The starting design is an antibody Fv directed against an archaeal DUF4258 domain-containing protein. Its VH loops lie across the target's strands and neighbouring helices, while VL touches one side of the same site.

Target sequence: MDLTIVKSHDGIKGKLLEINVDKKSIKIIFTWHALDSMRDYDISIETVLEHLLFAEEIIRGHGGRFIAHRKLNDHLTRVVYEYEKDHITVVTFYISYVNRYFKGGIYEDKILP

Starting design: VH: QVQLVQSGAEVKKPGSSVKVSCKASGYDLFGGIIHWVRQAPGQGLEWIGYIDTVDDETEYNQKFKDKATITADESTNTAYMELSSLRSEDTAVYYCARLTNRRSYWGQGTLVTVSS VL: DIQMTQSPSTLSASVGDRVTITCSASSSVSYVHWYQQKPGKAPKLLIYTTSNLQSGVPARFSGSGSGTEFTLTISSLQPDDFATYYCHQNFLFRPTFGQGTKVEVK

In silico complex, binder last:
Amino acid sequence: MDLTIVKSHDGIKGKLLEINVDKKSIKIIFTWHALDSMRDYDISIETVLEHLLFAEEIIRGHGGRFIAHRKLNDHLTRVVYEYEKDHITVVTFYISYVNRYFKGGIYEDKILP
Amino acid sequence: QVQLVQSGAEVKKPGSSVKVSCKASGYDLFGGIIHWVRQAPGQGLEWIGYIDTVDDETEYNQKFKDKATITADESTNTAYMELSSLRSEDTAVYYCARLTNRRSYWGQGTLVTVSS
Amino acid sequence: DIQMTQSPSTLSASVGDRVTITCSASSSVSYVHWYQQKPGKAPKLLIYTTSNLQSGVPARFSGSGSGTEFTLTISSLQPDDFATYYCHQNFLFRPTFGQGTKVEVK
């Protein structure tokens, strides 16, 4: 499974990535808040992108948002995202607890058809 | 720079309640976990609980489950902790904190004194 | 819940001394954080994820350990280092602090 960042640039809302996965093109914006949180947790944007697109679980959140889960060592990453017209926006990111948040591999959304 | 600014010191009578606020500036408080920690005079740090502002769910130290209620208000970028049925042993400094792997952000603390 | 036990509870030391504080977890944790606290102030993060110095923390501070045993070391104690130190685990969904170690003037 090949993931390639085709473009990366900074915009008003955050960092825009254009990504190819298996001949499909996806635009993802990481808000400045999400990027700050990644820095606070010492996690690279590349890791968060992988955890979003290859999540082990996706649950429905509030306000039309979704939360992508993936295990990282003994913890659980939570990538909060929402759909816009032509892109996905990562609203925030944080590290949480497997025992508290992981629901056993449920998929309530599918980013890659 | 991120700052967590808490409400001022409170002096309360036994049996009453108090609500401590924690407002973030220079950072969006919402999108993660906010902890509350207390420190009784001359004592160590004691974790009270947290609120996950993404799903509005809370988790409490069993000791405080019937004592503390943690909430948050996204519109004002503020977290709250309410302590009920106050007793003299509830006298402590109460902190809000954002605790991550690489960074920690602490409020300045709120002294709650419970005396007759 | 994971209990964090620090040793010693109080340590009398002189400027220039090598100070070692230990933290023992009741079950294995991936890492701990170390905080410094001075009277009337909020805790300050010194060391994150066991061994990484926070920005602005002097190099005389170091951390090590794994599993259930972790240490904070001050190689040559300075006047600014008289304070209380806490280890903190955030591994399970109920984080806990050690009871603290007060480092005071001998």
């Amino acid at each position: 499974m090949d993931l390639t960042i085709v473009k990366s640039h900074d915009g008003i809302k955050g960092k825009l990535l254009e990504i190819n996965v298996d001949k499909k093109s996806i635009k993802i914006i990481f808000t400045w808040h999400a990027l700050d949180s990644m820095r606070d947790y010492d996690i690279s944007i590349e890791t968060v992108l992988e955890h979003l697109l290859f999540a082990e679980e996706i649950i429905r959140g509030h306000g039309g948002r979704f939360i992508a889960h993936r295990k990282l060592n003994d913890h659980l990453t939570r990538v909060v995202y929402e759909y816009e017209k032509d892109h996905i926006t990562v609203v925030t990111f944080y590290i949480s607890y497997v025992n508290r948040y992981f629901k056993g591999g449920i998929y309530e959304d599918k980013i890659l058809p | 720079q991120v700052q967590l600014v808490q409400s001022g010191a409170e002096v309360k009578k036994p049996g009453s309640s108090v609500k401590v606020s924690c407002k973030a500036s220079g950072y969006d408080l919402f999108g993660g976990i906010i902890h509350w920690v207390r420190q009784a005079p001359g004592q160590g740090l004691e974790w009270i609980g947290y609120i996950d502002t993404v799903d509005d769910e809370t988790e409490y130290n069993q000791k405080f489950k019937d004592k503390a209620t943690i909430t948050a208000d996204e519109s004002t970028n503020t977290a709250y902790m309410e302590l009920s049925s106050l007793r003299s042993e509830d006298t402590a400094v109460y902190y809000c904190a954002r605790l991550t792997n690489r960074r920690s952000y602490w409020g300045q603390g709120t002294l709650v004194t419970v005396s007759s | 819940d994971i209990q964090m036990t620090q040793s010693p509870s109080t340590l009398s030391a002189s400027v220039g001394d090598r100070v070692t504080i230990t933290c023992s977890a009741s079950s294995s944790v991936s890492y701990v954080h170390w905080y410094q606290q001075k009277p009337g102030k909020a805790p300050k993060l010194l060391i994150y994820t066991t061994s990484n110095l926070q920005s602005g923390v002097p190099a005389r501070f170091s951390g090590s350990g794994s599993g259930t045993e972790f240490t904070l070391t001050i190689s040559s104690l300075q006047p600014d280092d008289f304070a209380t130190y806490y280890c903190h685990q955030n591994f399970l969904f109920r984080p806990t602090f050690g009871q603290g170690t007060k480092v005071e003037v001998k």

Residues are numbered sequentially along each chain, not by an antibody scheme. All structures and effects here come from computation rather than experiment. Each step is compared with the working design, the best one so far.

The first step is VH Asp52Val. This CDR-H2 aspartate hydrogen-bonds to and rests against target Tyr94 and Tyr101. Carrying the substitution, the binder is predicted to be greatly impaired in binding. Valine keeps only the packing on Tyr94, probably because it has no polar group to offer the tyrosine hydroxyls.

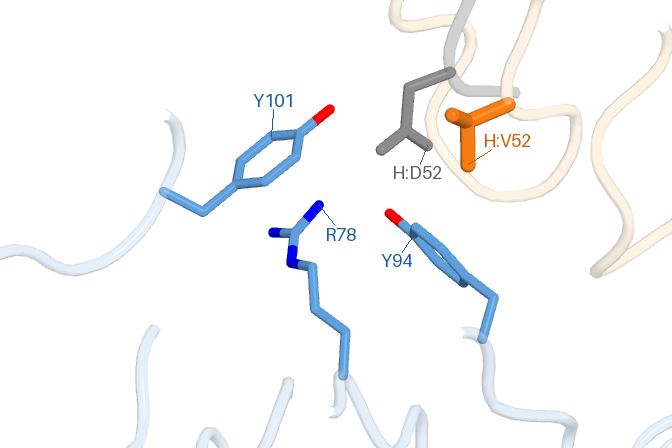
VH Asp52Val with target Arg78, Tyr94 and Tyr101, showing the old side chain in gray, the new one in orange and the target in blue. Only one of the repeated predictions is pictured each time, with dashes for its possible hydrogen bonds; the text counts only contacts that most of the models share.

VH Arg98Tyr replaces a CDR-H3 arginine that hydrogen-bonds to target Ser37 and forms a salt bridge with Asp40. The modeled complex suggests that this loosens binding. Tyrosine finds no stable contact, and gains elsewhere apparently cannot make up for the lost charge pair.

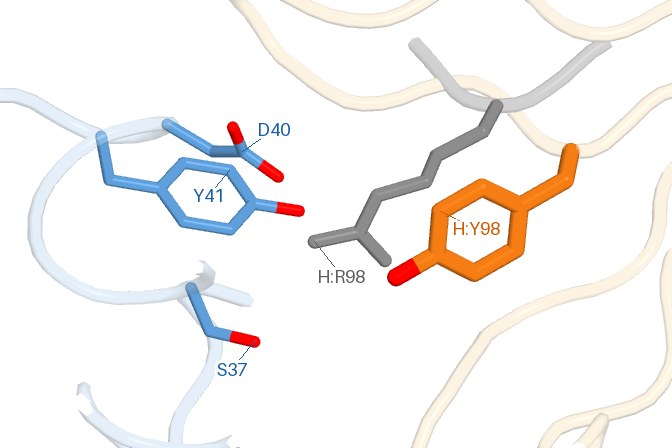
VH Arg98Tyr with target Ser37, Asp40 and Tyr41.

VL Leu92Asn alters a CDR-L3 residue that only grazes target Tyr97 and Asn99. Predicted binding comes out weaker. Asparagine just brushes Tyr97, while contacts elsewhere rearrange, including the loss of VH Tyr50 packing on that residue. The effect may be indirect, since position 92's own contacts do not explain it.

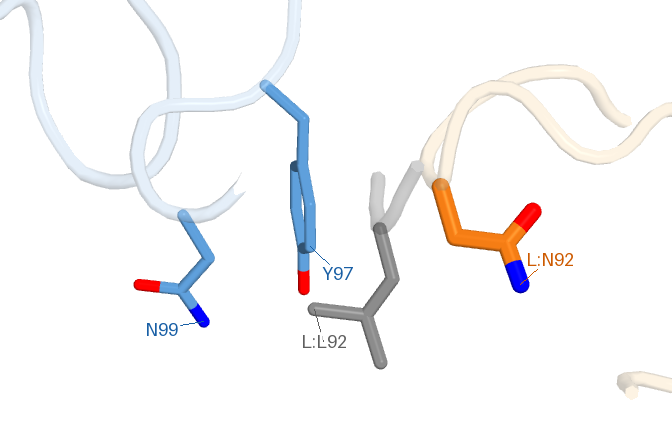
VL Leu92Asn with target Tyr97 and Asn99.

VH Val54Gln changes a CDR-H2 valine lying against target Val80 and Tyr94. The binder is predicted to be impaired. Glutamine retains that packing and adds a backbone hydrogen bond to target His62, but VH Phe30 and VL Ser30 lose hydrogen bonds. A compact nonpolar side chain may suit this hydrophobic patch better.

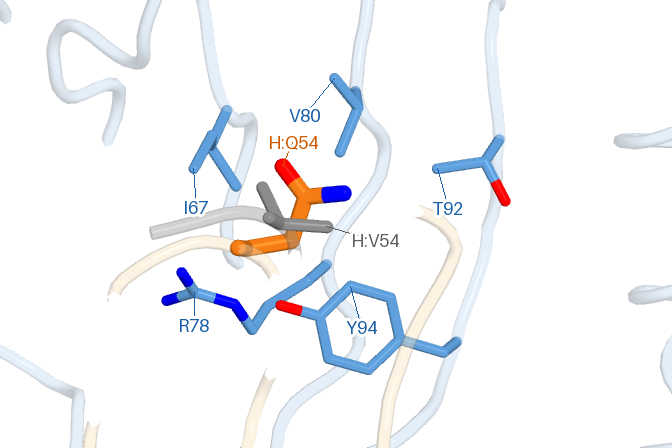
VH Val54Gln with target Ile67, Val80 and Tyr94.

VH Gly32Asp adds a side chain in CDR-H1, where glycine scarcely reaches target Tyr94. The model suggests that this tightens binding. Aspartate hydrogen-bonds to target Tyr41 and packs against both Tyr41 and Tyr94, apparently filling unused space with a well-placed acceptor. The substitution joins the working design.

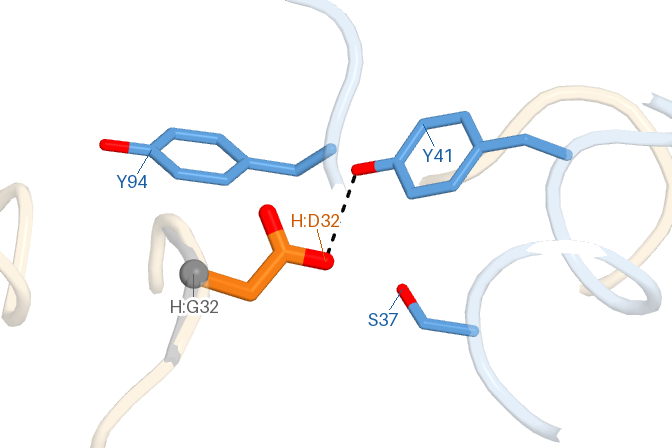
VH Gly32Asp with target Ser37, Tyr41 and Tyr94.

VH Asp32Glu lengthens the side chain now touching those tyrosines. Computed binding comes out much weaker than for the working design. Glutamate loses both tyrosines and only skims target His33. The charge is the same, so the extra methylene probably carries the carboxylate out of position.

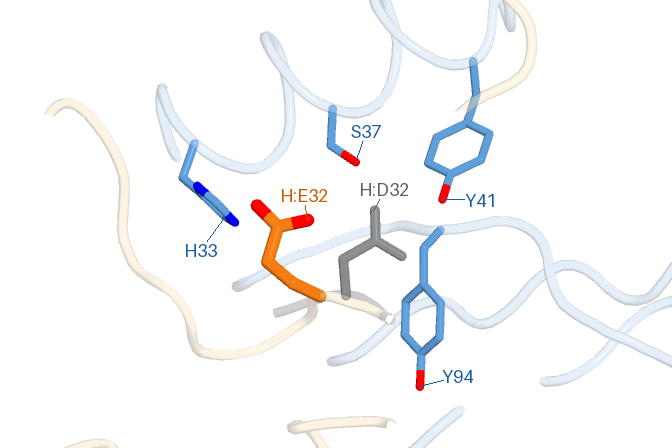
VH Asp32Glu with target His33, Ser37, Tyr41 and Tyr94.

VH Asn101Arg replaces a CDR-H3 asparagine that packs on target Tyr41 and hydrogen-bonds to its backbone. Predicted binding is essentially unchanged. Arginine keeps the packing without the hydrogen bond, which suggests that this bond contributes little. The working design retains asparagine.

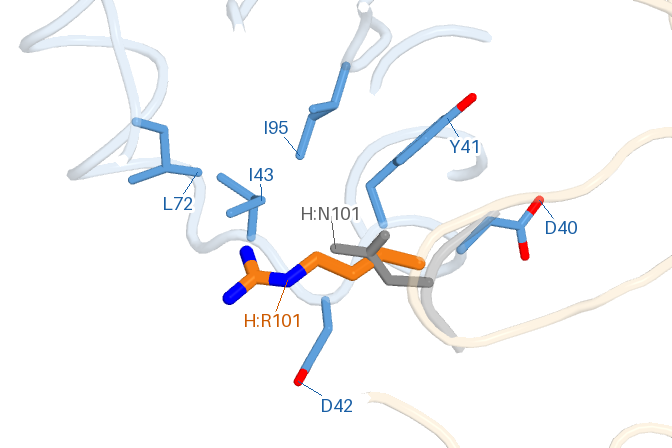
VH Asn101Arg with target Asp40, Tyr41 and Asp42.

Next door, VH Thr100Leu removes a threonine that hydrogen-bonds to the backbone of target Asp40 and sits against Asp40 and Tyr41. The modeled complex suggests that binding loosens sharply. Leucine still touches both residues, but the hydrogen bond disappears, as do the main-chain bond from VH Arg102 to Asp40 and the packing of VH Asn101. The bulkier side chain probably pushes the loop out of place.

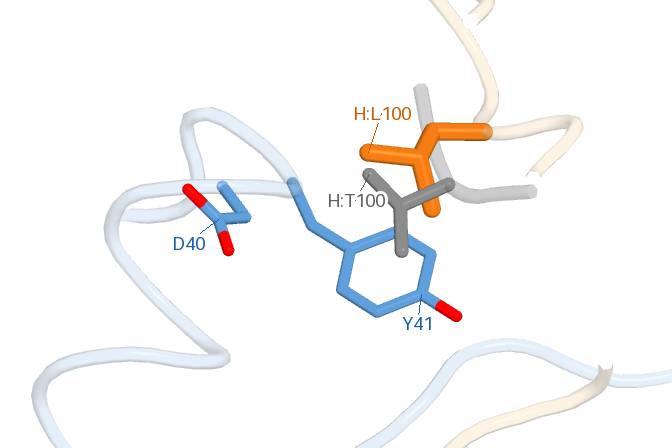
VH Thr100Leu with target Asp40 and Tyr41.

VH Glu57Asp shortens a CDR-H2 residue that forms a salt bridge with target Arg100. Predicted binding comes out stronger. Aspartate preserves the bridge while also packing on and hydrogen-bonding to target Tyr101. VH Tyr50 engages Tyr101 too, as VH Asp52 releases it. The shorter acid seems to allow a better arrangement around this tyrosine, and it is carried forward alongside VH Asp32.

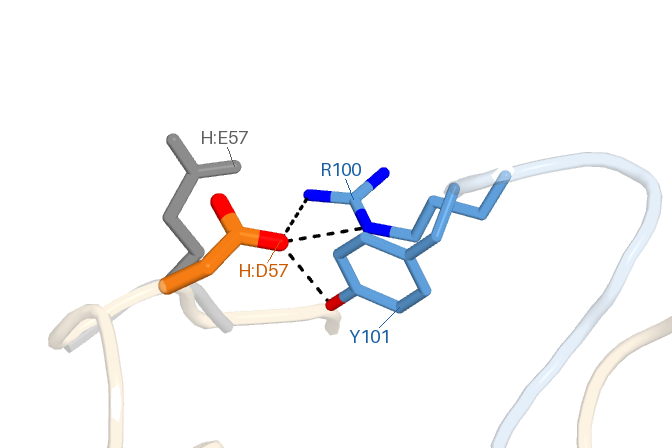
VH Glu57Asp with target Arg100 and Tyr101.

VH Asp32Asn puts an amide in place of the carboxylate contacting target Tyr41 and Tyr94. The binder is predicted to be impaired relative to the working design. Asparagine loses these contacts and barely reaches target His33. Together with the glutamate result, this suggests that the position needs both the length and the charge of aspartate.

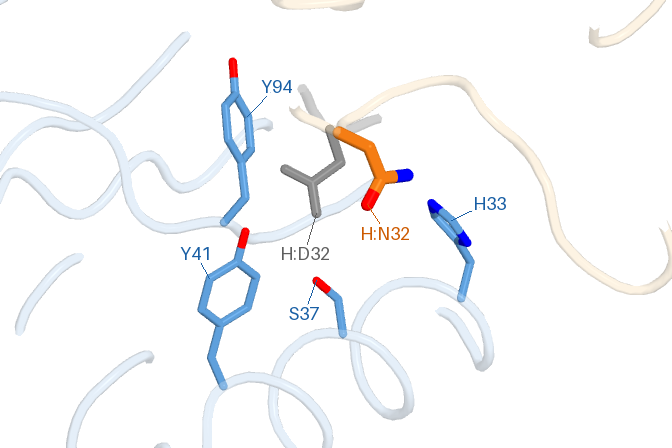
VH Asp32Asn with target His33, Ser37, Tyr41 and Tyr94.

VH Tyr50Lys replaces a CDR-H2 tyrosine that packs against target Tyr97 and Tyr101 and hydrogen-bonds to Arg100 and Tyr101. The model suggests that this loosens binding greatly. Lysine makes no lasting contact. A flexible chain is probably a poor substitute for the ring, and its positive charge may be unwelcome near Arg100.

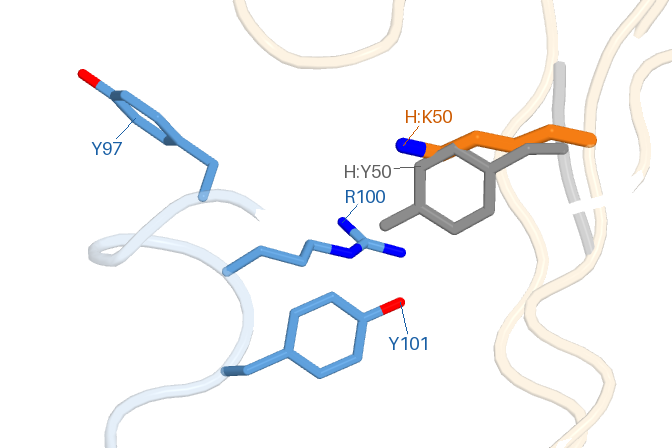
VH Tyr50Lys with target Tyr97, Arg100 and Tyr101.

VH Asn101Ser returns to the asparagine that touches target Tyr41 and bonds to its backbone. Computed binding comes out about equal, and asparagine stays. Serine, like arginine, keeps only the packing, so the position appears tolerant of very different sizes.

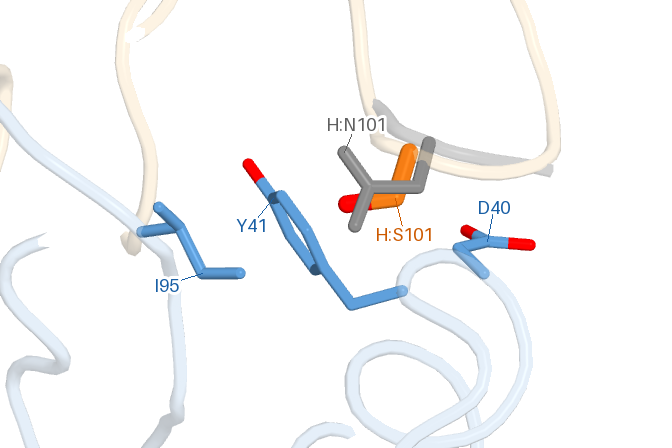
VH Asn101Ser with target Asp40, Tyr41 and Ile95.

VH Phe30Arg changes a CDR-H1 phenylalanine that, in the working design, lies against target Arg65. The binder is predicted to be impaired. The new arginine brings its positive charge close to Arg65, probably trading favorable ring packing for repulsion.

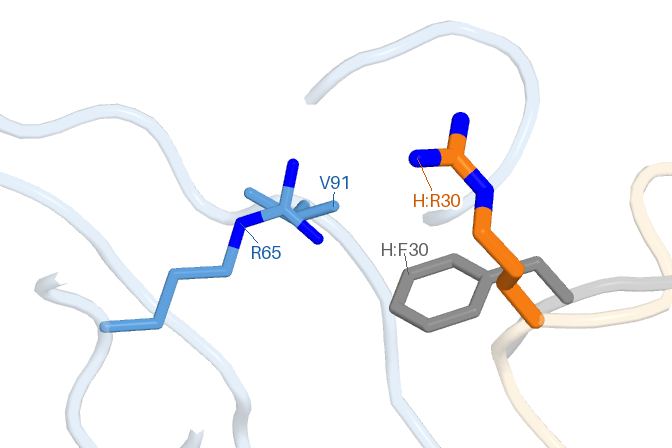
VH Phe30Arg with target Arg65 and Val91.

VH Asp52Asn revisits an aspartate that now forms a salt bridge with target Arg78, besides packing on and hydrogen-bonding to Tyr94. The modeled complex suggests looser binding. Asparagine makes hydrogen bonds and packing contacts with both Tyr94 and Tyr101, but being neutral it gives up the salt bridge, the likely cause of the decline.

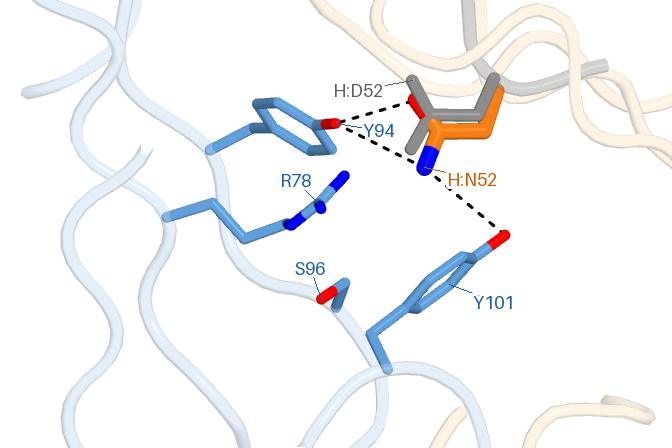
VH Asp52Asn with target Arg78, Tyr94 and Tyr101.

VH Asp52Ser places a smaller residue at the same site by target Arg78 and Tyr94. Predicted binding comes out much weaker. Serine keeps only the hydrogen bond to Tyr94, and VH Asp32 and Tyr50 also lose contacts. Valine, asparagine and serine together suggest that charge, hydrogen bonding and shape all matter here, with asparagine costing least because it preserves the most.

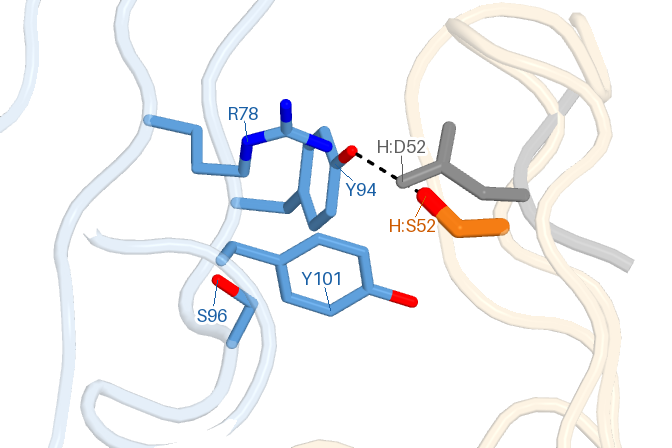
VH Asp52Ser with target Arg78, Tyr94 and Tyr101.

VH Glu59Asp shortens a CDR-H2 glutamate that lies along target Arg100 and forms a salt bridge with it. Binding is predicted to be essentially unchanged. Aspartate maintains both interactions, so either acid seems able to reach the flexible arginine. Glutamate remains in the working design.

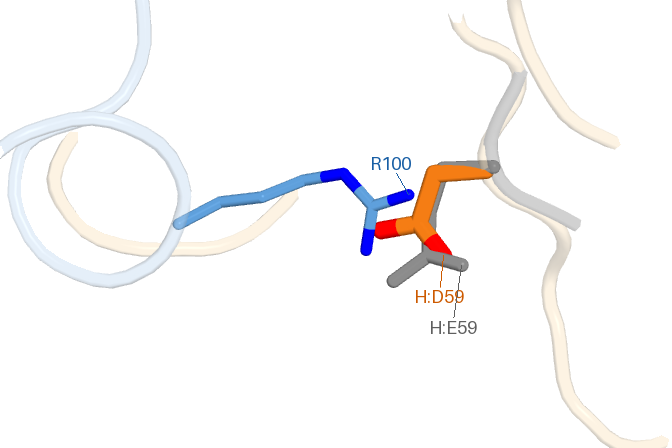
VH Glu59Asp with target Arg100.

VL Asn90Asp alters a CDR-L3 asparagine that packs on and hydrogen-bonds to target Tyr97. The model suggests no real change in binding, and the substitution is not kept. Aspartate bonds to target His75 instead, while VL Tyr31 and Phe91 lose their contacts with that histidine. Gains and losses appear to cancel.

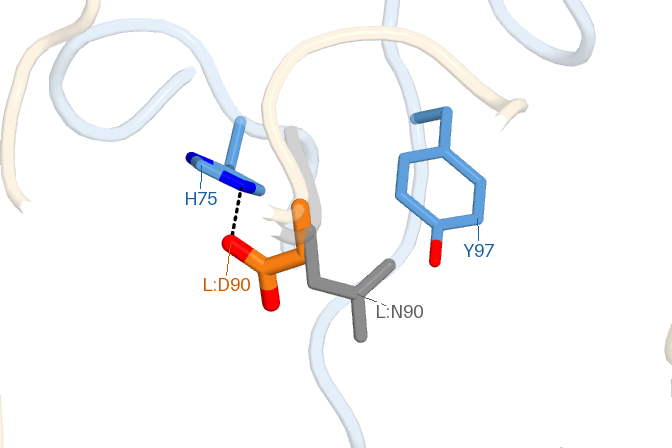
VL Asn90Asp with target His75 and Tyr97.

The best design overall is VH Gly32Asp + Glu57Asp, with VL unaltered. Its interface is modeled with confidence, and it is predicted to bind far better than the starting design.

Final design: VH: QVQLVQSGAEVKKPGSSVKVSCKASGYDLFGDIIHWVRQAPGQGLEWIGYIDTVDDDTEYNQKFKDKATITADESTNTAYMELSSLRSEDTAVYYCARLTNRRSYWGQGTLVTVSS VL: DIQMTQSPSTLSASVGDRVTITCSASSSVSYVHWYQQKPGKAPKLLIYTTSNLQSGVPARFSGSGSGTEFTLTISSLQPDDFATYYCHQNFLFRPTFGQGTKVEVK

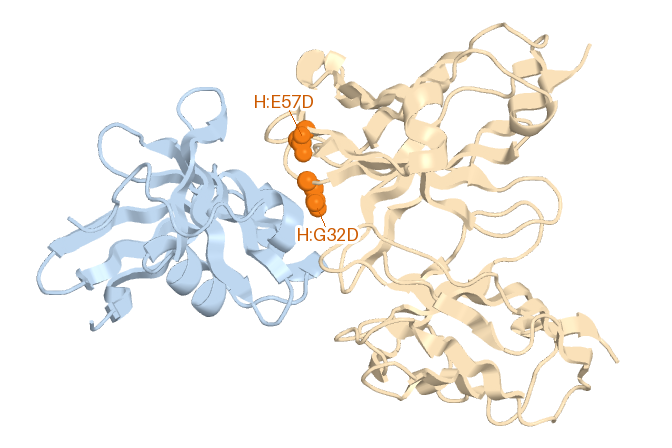
The final complex, with the target in pale blue, the binder in pale orange and the side chains that differ from the start as orange spheres.

Against this target, the predictions favor short acidic side chains placed among its tyrosines and arginines: VH Asp32 at target Tyr41 and Tyr94, VH Asp52 at Arg78 and Tyr94, and VH Asp57 at Arg100 and Tyr101. Either acid serves at VH 59. They also favor aromatic rings at VH 30 and 50, a compact hydrophobic residue at VH 54, and leucine over asparagine at VL 92. Around target Asp40, they favor VH Arg98 for its charge and VH Thr100 for its small size and hydroxyl. VH 101 and VL 90 tolerate the substitutions tried. The changes to avoid are lengthening or neutralizing VH Asp32, removing the carboxylate at VH 52, adding bulk at VH 100, and placing positive charges near target Arg65 or Arg100.